Editing a nanobody against a bacterial YybH family protein

The target is a bacterial YybH family protein, possibly a single domain of it: MDSIDTLADAYALAVYEKDEAAFLSLYDMDVLVFDAWGPWSYEGRDAWAAMVRDWFASLGEERVKVTFTPEKSLVGDDWAVWCATTRYAAVAPSGEELRALENRTSWSLRRRDGRWRIVHEHSSGPADFETLKVTLHRP

The starting nanobody, numbered sequentially rather than by an antibody scheme: QVQLQESGGGLVQPGGSLRLSCAASGSSIRYAALGWYRQAPGKQRELVAAISSGGNTNYADSVKGRFTISRDNAKNTVYLQMNSLKPEDTAVYYCTALYPYSLKEYWGQGTQVTVSS

Backbone model:
């Protein structure tokens, strides 16, 4: 990916098509993922791949449409930080939206050989200290 | 699609024990949050126990200390060990699996537990 906007589009396309190889190609081999769900971290692309495989398998006939709303970016020559609100919407084969949630995504990116890859991904929603519940909708 | 199948329910005397099993198919439970709910006649469905993908557990106050939820990711199965059973535990017990990125919680058909002399 030779631009960061192209990387976000490729992410959304790969998820929609359930294209595991295309999706994982966006990540560095040594990526660190702090995901909103599941274990504390995924260390390396192989660990992340196992989660992605289970995710795509769980969808059956449904697909997920991902929409990014960019919030902030800091772009250097070969390093970048990119932050967005991310909306995940489950859609039926008809195209009808069934359910959705939102979280916040931060990417640390490295450019090597003309290509941006995700070296660290952090996603979250804010947690309420008293209830320990997470907000999954951007106010 | 994920399918969940409960087993292990039945009739037991007060003070007895039962172990419920829930086998999942269609996807691995490794990254899912798993739970057991119950519904007694005339009552709303209530959470009994939950276990995160990382192994953290949570219990309803009414079962704390008596019930234990566990998971065996290799067998794609979640369990509920029920000890010191009381008549108030009589209900249909449902297994659940929540896959956050699928945005969907899957439910089994339920298994009857009856605690009676």
């Amino acid at each position: 990916m030779d631009s960061i906007d192209t990387l976000a589009d490729a992410y959304a396309l790969a998820v929609y098509e359930k294209d595991e190889a295309a999706f994982l190609s966006l990540y560095d081999m040594d990526v660190l993922v702090f995901d909103a769900w599941g274990p504390w971290s995924y260390e390396g692309r192989d660990a992340w791949a196992a989660m992605v495989r289970d995710w795509f398998a769980s969808l059956g006939e449904e697909r997920v449409k991902v929409t990014f709303t960019p919030e902030k970016s800091l772009v250097g020559d070969d390093w970048a930080v990119w932050c967005a609100t991310t909306r995940y919407a489950a859609v039926a084969p008809s195209g009808e939206e069934l359910r959705a949630l939102e979280n916040r995504t931060s990417w640390s990116l490295r450019r090597r050989d003309g290509r941006w890859r995700i070296v660290h991904e952090h996603s979250s929603g804010p947690a309420d200290f008293e209830t320990l519940k997470v907000t999954l909708h951007r106010p | 699609q994920v399918q969940l199948q409960e087993s292990g329910g039945g009739l037991v005397q007060p003070g007895g024990s039962l172990r419920l099993s829930c086998a999942a198919s269609g996807s691995s439970i490794r990254y899912a949050a798993l739970g057991w709910y119950r519904q007694a006649p005339g009552k709303q469905r209530e959470l009994v126990a939950a276990i995160s993908s990382g192994g953290n557990t949570n219990y309803a106050d009414s079962v704390k200390g008596r019930f234990t939820i566990s998971r065996d990711n290799a067998k794609n199965t979640v369990y509920l060990q029920m000890n010191s059973l009381k008549p108030e535990d009589t209900a249909v017990y449902y297994c659940t699996a929540l896959y956050p990125y699928s945005l969907k919680e899957y439910w089994g058909q339920g298994t009857q537990v009856t605690v009676s002399s």

Nothing here is measured in a lab: structures and outcomes alike are computed predictions.

The first trial, Ser102Trp in the binder's CDR3, gives a predicted loss. Ser102 hydrogen-bonds to target Ser58 and, through its backbone, to target Arg99. With tryptophan, the model cannot place the binder reliably, perhaps because the large ring lacks room. The starting design remains the reference, the best design so far, on which each trial builds and against which it is judged.

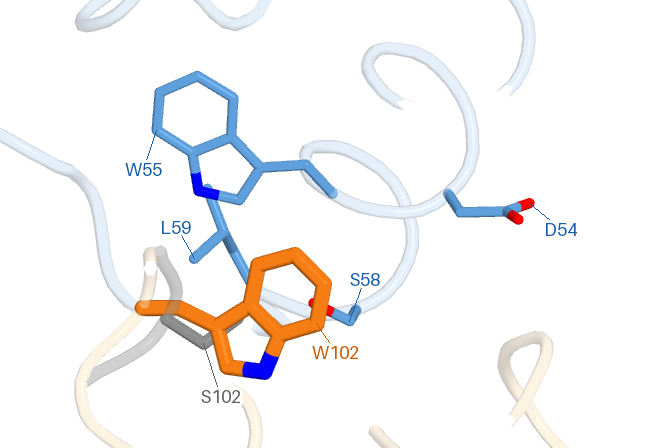
Ser102Trp, with the old side chain gray, the new one orange, and target Asp54, Trp55, Ser58 and Leu59 blue. These views use one predicted model apiece and draw its polar contacts as dashes; some don't hold up in repeat predictions, and the text doesn't count them.

Tyr99Phe, also in CDR3, leaves the prediction about level and is not kept. Either ring rests against Ser58 in a target helix, so the tyrosine hydroxyl seems to add little.

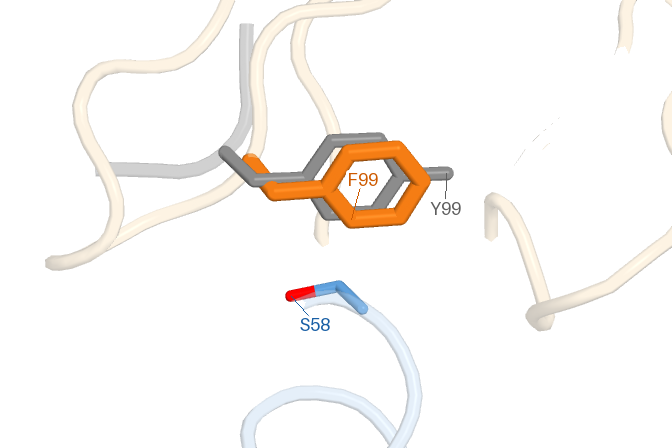
Tyr99Phe beside target Ser58.

Tyr99Trp comes out ahead in the prediction and becomes the reference. Where tyrosine lies against target Ser58, tryptophan also reaches target Asp54, one helical turn away. Its broader ring plausibly covers more of the helix surface.

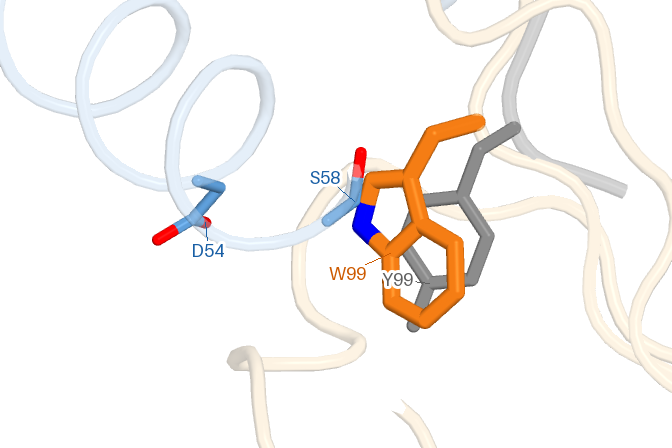
Tyr99Trp with target Asp54 and Ser58.

Trp99Met ranks lower. Methionine gives up the packing on target Asp54 and Ser58 and finds no lasting partner. A flat, rigid ring appears to suit this spot better than a flexible hydrophobic chain, and Trp99 stays.

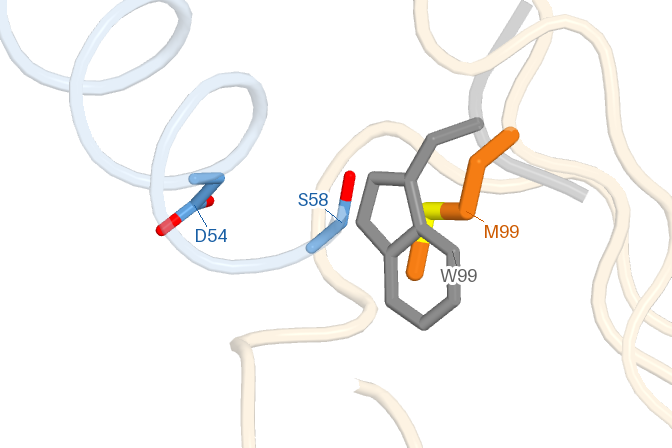
Trp99Met with target Asp54 and Ser58.

With Ser27Glu + Tyr31Asp in CDR1, the binder is far less likely to bind, by the model. In the reference, Ser27 hydrogen-bonds to the backbone of target Asp54 and touches target Ala57 and Ser58, while Tyr31 spreads over target Pro39, Tyr42, Ala50, Met51 and Asp54. The edited binder has no dependable placement. Two new negative charges near target Asp54 and the loss of an aromatic ring could both hurt, but the edits cannot be judged separately. Both are dropped.

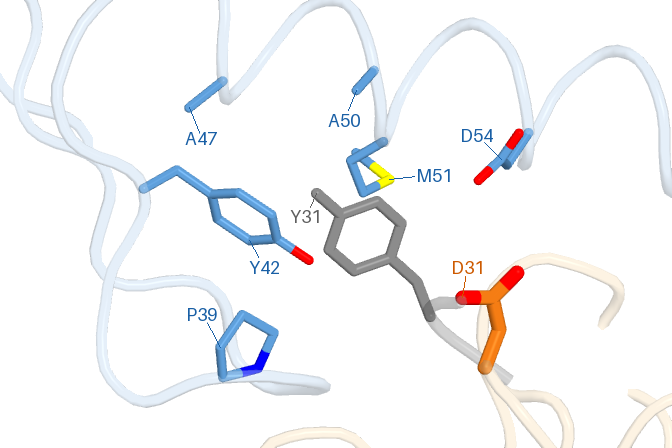
Tyr31Asp among target Pro39, Tyr42, Ala50, Met51 and Asp54.

Ser102Asn ranks about the same as the reference. Ser102 now only grazes the target, whereas asparagine hydrogen-bonds to the side chain and backbone of target Ser58, leans on target Leu59 and makes a backbone bond to target Arg99. Extra hydrogen bonds need not help, since polar groups must give up water to form them. Serine is retained.

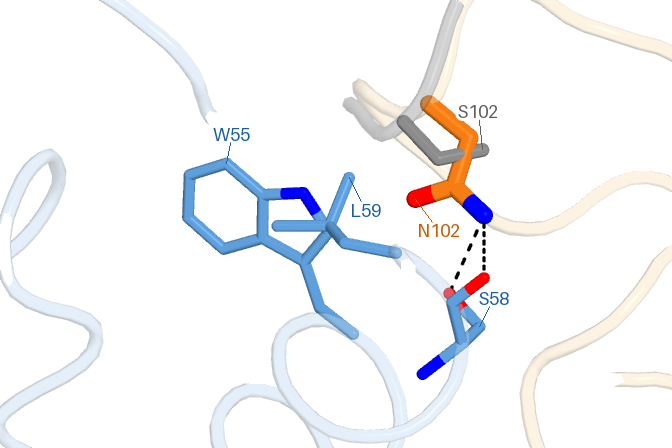
Ser102Asn near target Trp55, Ser58 and Leu59.

Pro100Met + Tyr101Trp, in the middle of CDR3, brings a large predicted loss and is discarded. Pro100 sits against target Trp37. Tyr101 nestles among target Asp35, Trp37, Met51, Trp55 and Tyr88, hydrogen-bonding to Asp35 with its hydroxyl and to Trp55 with its backbone. With both replaced, no convincing complex emerges, and this trial alone cannot say which edit is responsible.

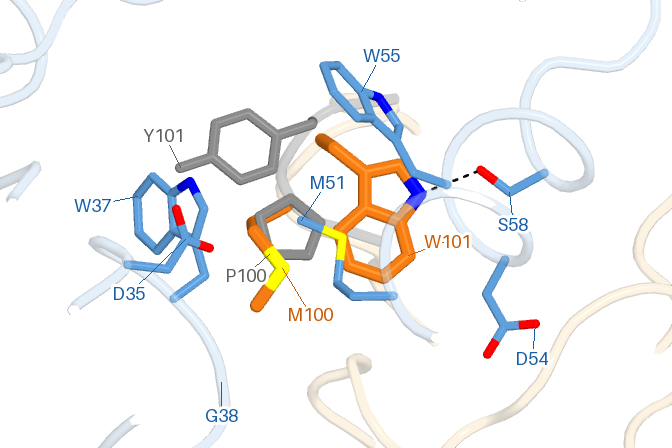
Pro100Met + Tyr101Trp with target Asp35, Trp37, Met51 and Trp55.

Tyr101Ala makes predicted binding far weaker. The model no longer settles on a binding arrangement. A methyl group can neither fill the largely aromatic pocket around Tyr101 nor hydrogen-bond to target Asp35, which suggests that the tyrosine is an anchor.

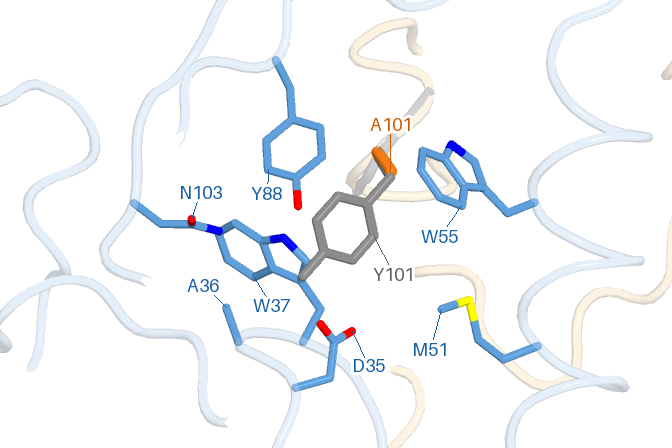
Tyr101Ala amid target Asp35, Trp37, Met51, Trp55 and Tyr88.

Tyr101Trp alone falls far behind in the prediction, again leaving the binder's position uncertain. Being aromatic is evidently not enough: tryptophan is wider and lacks the hydroxyl that reaches target Asp35. The pocket seems to select for both shape and a well-placed hydrogen-bond donor, and Tyr101 stays.

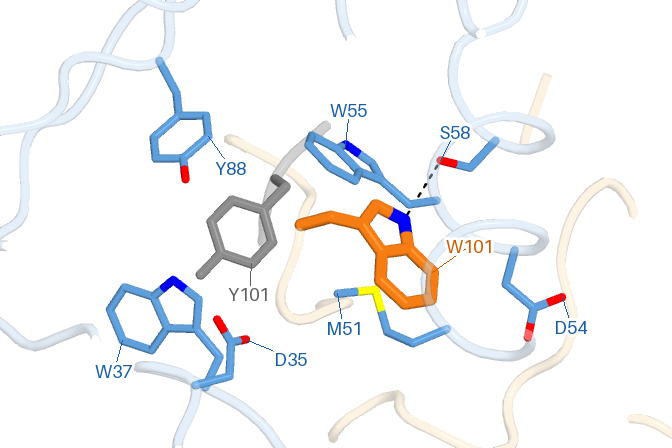
Tyr101Trp amid target Asp35, Trp37, Met51, Trp55 and Tyr88.

Pro100Leu ranks far lower and is set aside. Proline packs against target Trp37, and although leucine is also hydrophobic, it yields no trustworthy complex. Proline's ring restricts the backbone, so it may hold CDR3 in the shape that presents Tyr101 to its pocket.

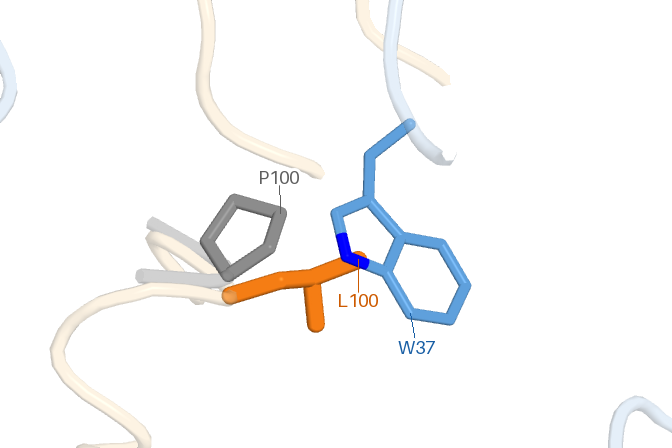
Pro100Leu beside target Trp37.

For Ser27Tyr, predicted binding is weaker. Tyrosine still touches target Ala57 and Ser58 but loses the hydrogen bond to the backbone of target Asp54, and binder Val2 comes away from target Ser58. New contacts, from Pro100 to target Met51 and from Ser102 to target Ser58, do not make up the difference. A short polar side chain probably fits best against this helix, and Ser27 is kept.

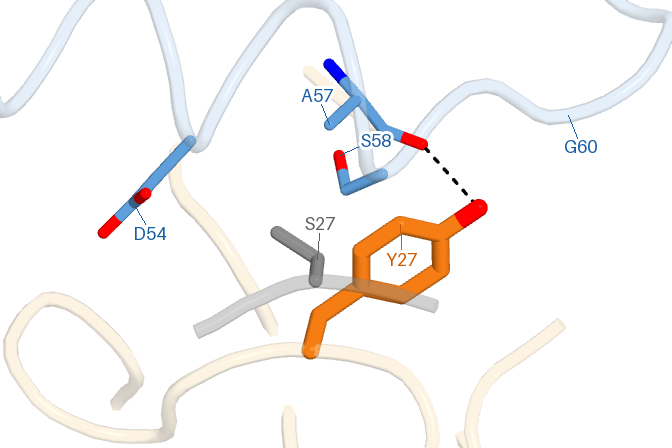
Ser27Tyr with target Asp54, Ala57, Ser58 and Gly60.

Gly26Phe, in CDR1, comes out behind in the prediction and is dropped. Glycine only brushes target Ala57. Phenylalanine gains no stable contact, and its neighbor Ser27 stops packing against target Ala57 and Ser58. The added bulk, or the loss of glycine's backbone freedom, may shift the loop.

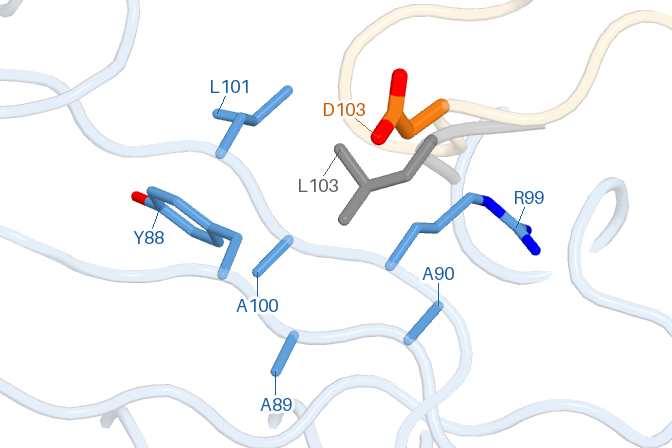
Gly26Phe, with no target residue near enough to be drawn.

Leu103Asp + Tyr106Phe, both in CDR3, produces a large predicted loss. Leu103 lies across the target's strands, touching Tyr88, Ala89, Ala90, Arg99, Ala100 and Leu101, and its backbone bonds to target Arg99. Tyr106 hydrogen-bonds to the backbone of target Ser58. The edited binder cannot be positioned with confidence. A charge on a mostly nonpolar patch, the missing hydroxyl, or both could be the cause, and neither edit is kept.

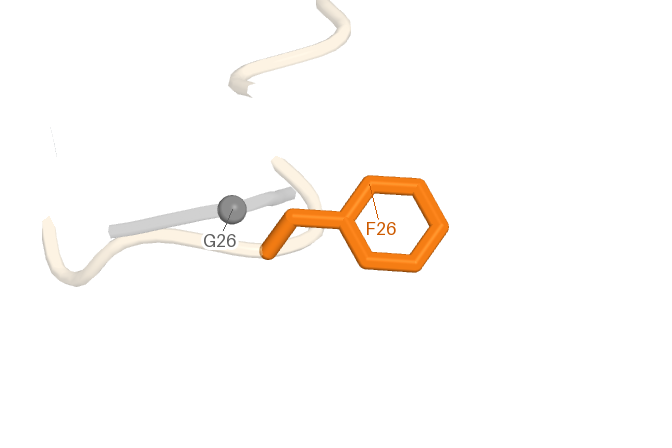
Leu103Asp with target Tyr88, Ala89, Ala90, Arg99, Ala100 and Leu101.

Tyr101Arg + Ser102Asn is less likely to bind, by the model. Arginine forms a salt bridge with target Asp35, hydrogen-bonds to target Tyr88 and still contacts target Met51 and Trp55, but it lacks tyrosine's packing on target Trp37. Asn102 hydrogen-bonds to target Trp55 and Ser58. Since Ser102Asn alone is neutral, arginine is the likelier cause: it seems to satisfy the aspartate without filling the pocket as the ring does. The reference is unchanged.

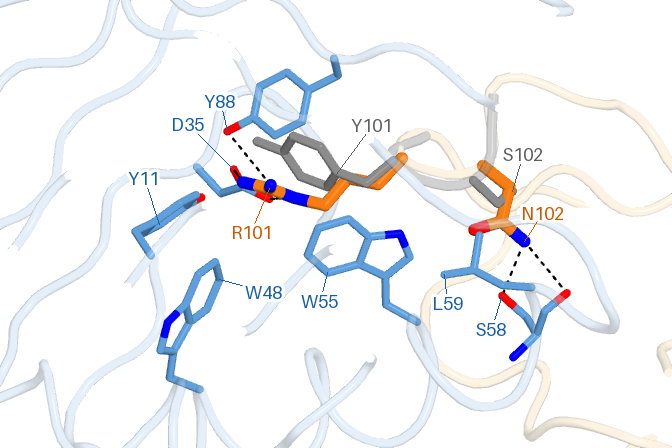
Tyr101Arg + Ser102Asn with target Asp35, Trp55, Ser58, Leu59 and Tyr88.

Gly54Glu + Leu98Arg gives a predicted gain, and both edits join Trp99 in the reference. In CDR2, Gly54 has no consistent target contact, while glutamate reaches a target loop at Gly38 and Pro39, through packing rather than a salt bridge. Position 98 in CDR3 makes no lasting contact with either side chain. The new packing may help, or Arg98 may act indirectly on CDR3, but the trial does not separate them.

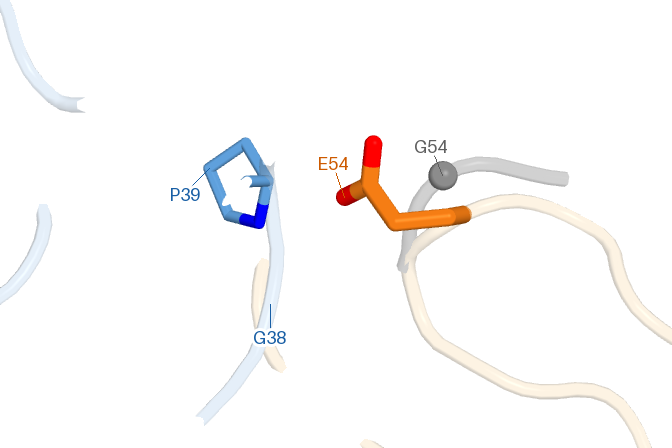
Gly54Glu beside target Gly38 and Pro39.

With Pro100Gly, predicted binding is much weaker. Glycine only skims target Trp37 and Leu101. Farther off, binder Ser28 and Tyr31 lose their contacts with target Asp54, and binder Glu54 leaves target Gly38, although CDR3 gains contacts with target Ser58, Tyr88 and Ser123. Such scattered changes, together with the leucine result, support the idea that proline sets the loop's shape. Pro100 stays.

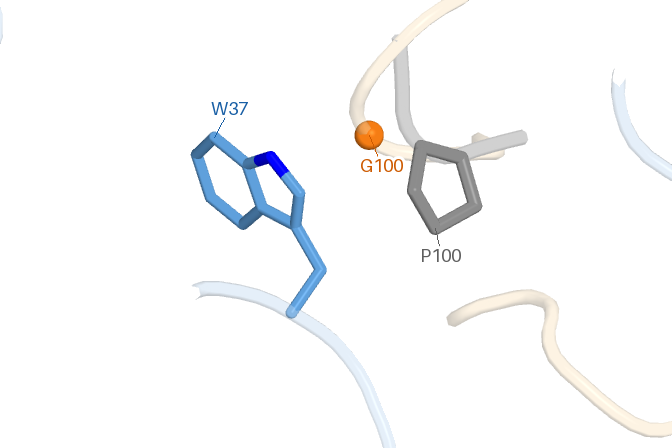
Pro100Gly beside target Trp37.

Glu54Tyr + Leu103Tyr ranks far lower and is not carried forward. Tyr54 keeps the contact with target Pro39 but not Gly38. Tyr103 still touches target Leu101, but loses the packing on target Arg99 and Ala100 and the backbone hydrogen bond to Arg99. A bulky ring may push CDR3 off that strand, though the edit at 54 could share the blame.

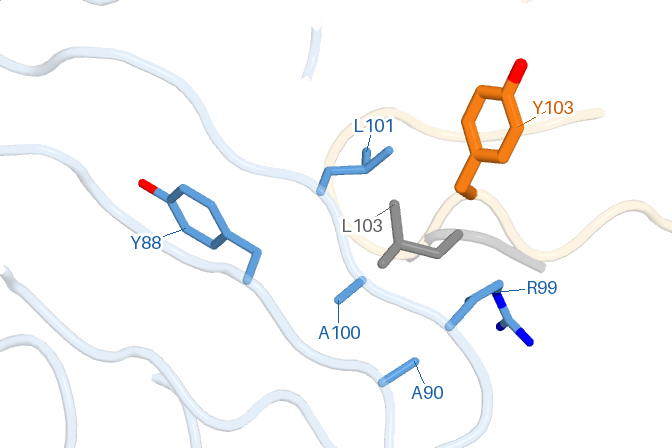
Leu103Tyr with target Tyr88, Ala90, Arg99, Ala100 and Leu101.

Leu103Gly is more likely to bind, by the model, and becomes the reference. Glycine gives up leucine's packing on target Arg99, Ala100 and Leu101 but keeps the backbone bond to Arg99, and binder Ser102 gains a hydrogen bond to the backbone of target Tyr88. The backbone seems to matter more here than the side chain, whose removal may let the loop settle against the strands.

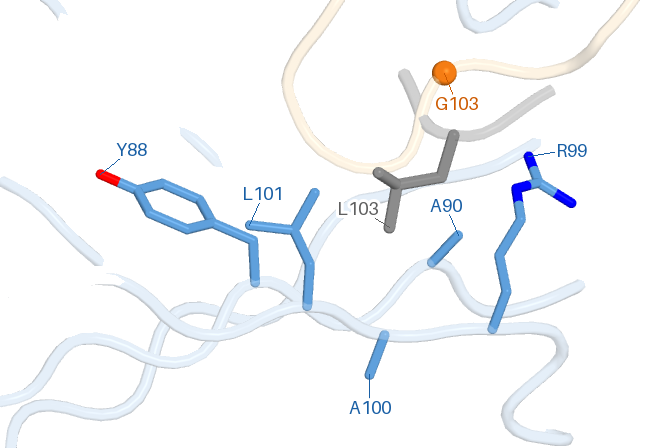
Leu103Gly with target Tyr88, Ala90, Arg99, Ala100 and Leu101.

The best design overall carries Gly54Glu + Leu98Arg + Tyr99Trp + Leu103Gly. It ranks far higher than the start, with a confidently predicted interface.

Its sequence: QVQLQESGGGLVQPGGSLRLSCAASGSSIRYAALGWYRQAPGKQRELVAAISSEGNTNYADSVKGRFTISRDNAKNTVYLQMNSLKPEDTAVYYCTARWPYSGKEYWGQGTQVTVSS

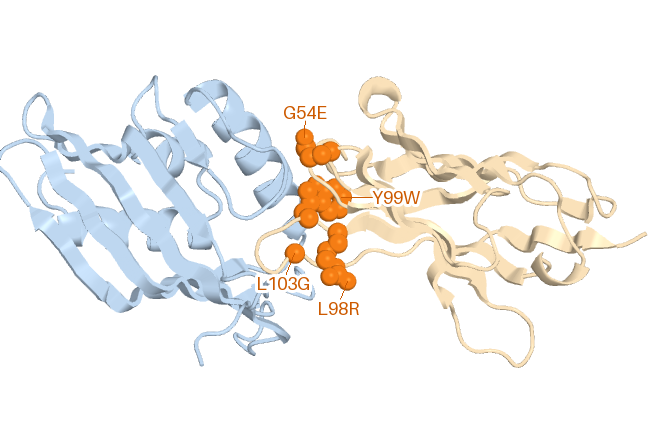
The whole final complex, with the target pale blue, the binder pale orange and the side chains that differ from the start as orange spheres.

Against this target, the predictions favor a binder centered on Pro100 and Tyr101 in CDR3. The proline rests on target Trp37, and the tyrosine packs among target Trp37, Trp55 and Tyr88 while hydrogen-bonding to target Asp35. Every replacement tried at either position ranks lower. Around this pair, the model prefers a broad aromatic ring at 99 against target Ser58, a small polar residue such as serine or asparagine at 102, and glycine at 103 with its backbone bond to target Arg99 intact.

In CDR1, the predictions favor glycine at 26 and serine at 27, with Ser27 and Ser28 both bonding to target Asp54. The best design also keeps Tyr31 across the patch around target Met51 and Tyr106 bonded to the backbone of target Ser58, and it adds Glu54 against target Gly38 and Pro39, along with Arg98. These four positions are tested only in pairs, so their individual worth is uncertain. The changes to avoid, by the model, are large rings at 26, 27 and 102, a flexible chain in place of Trp99, acidic residues at 27 and 31 together and, less certainly, aspartate or tyrosine at 103.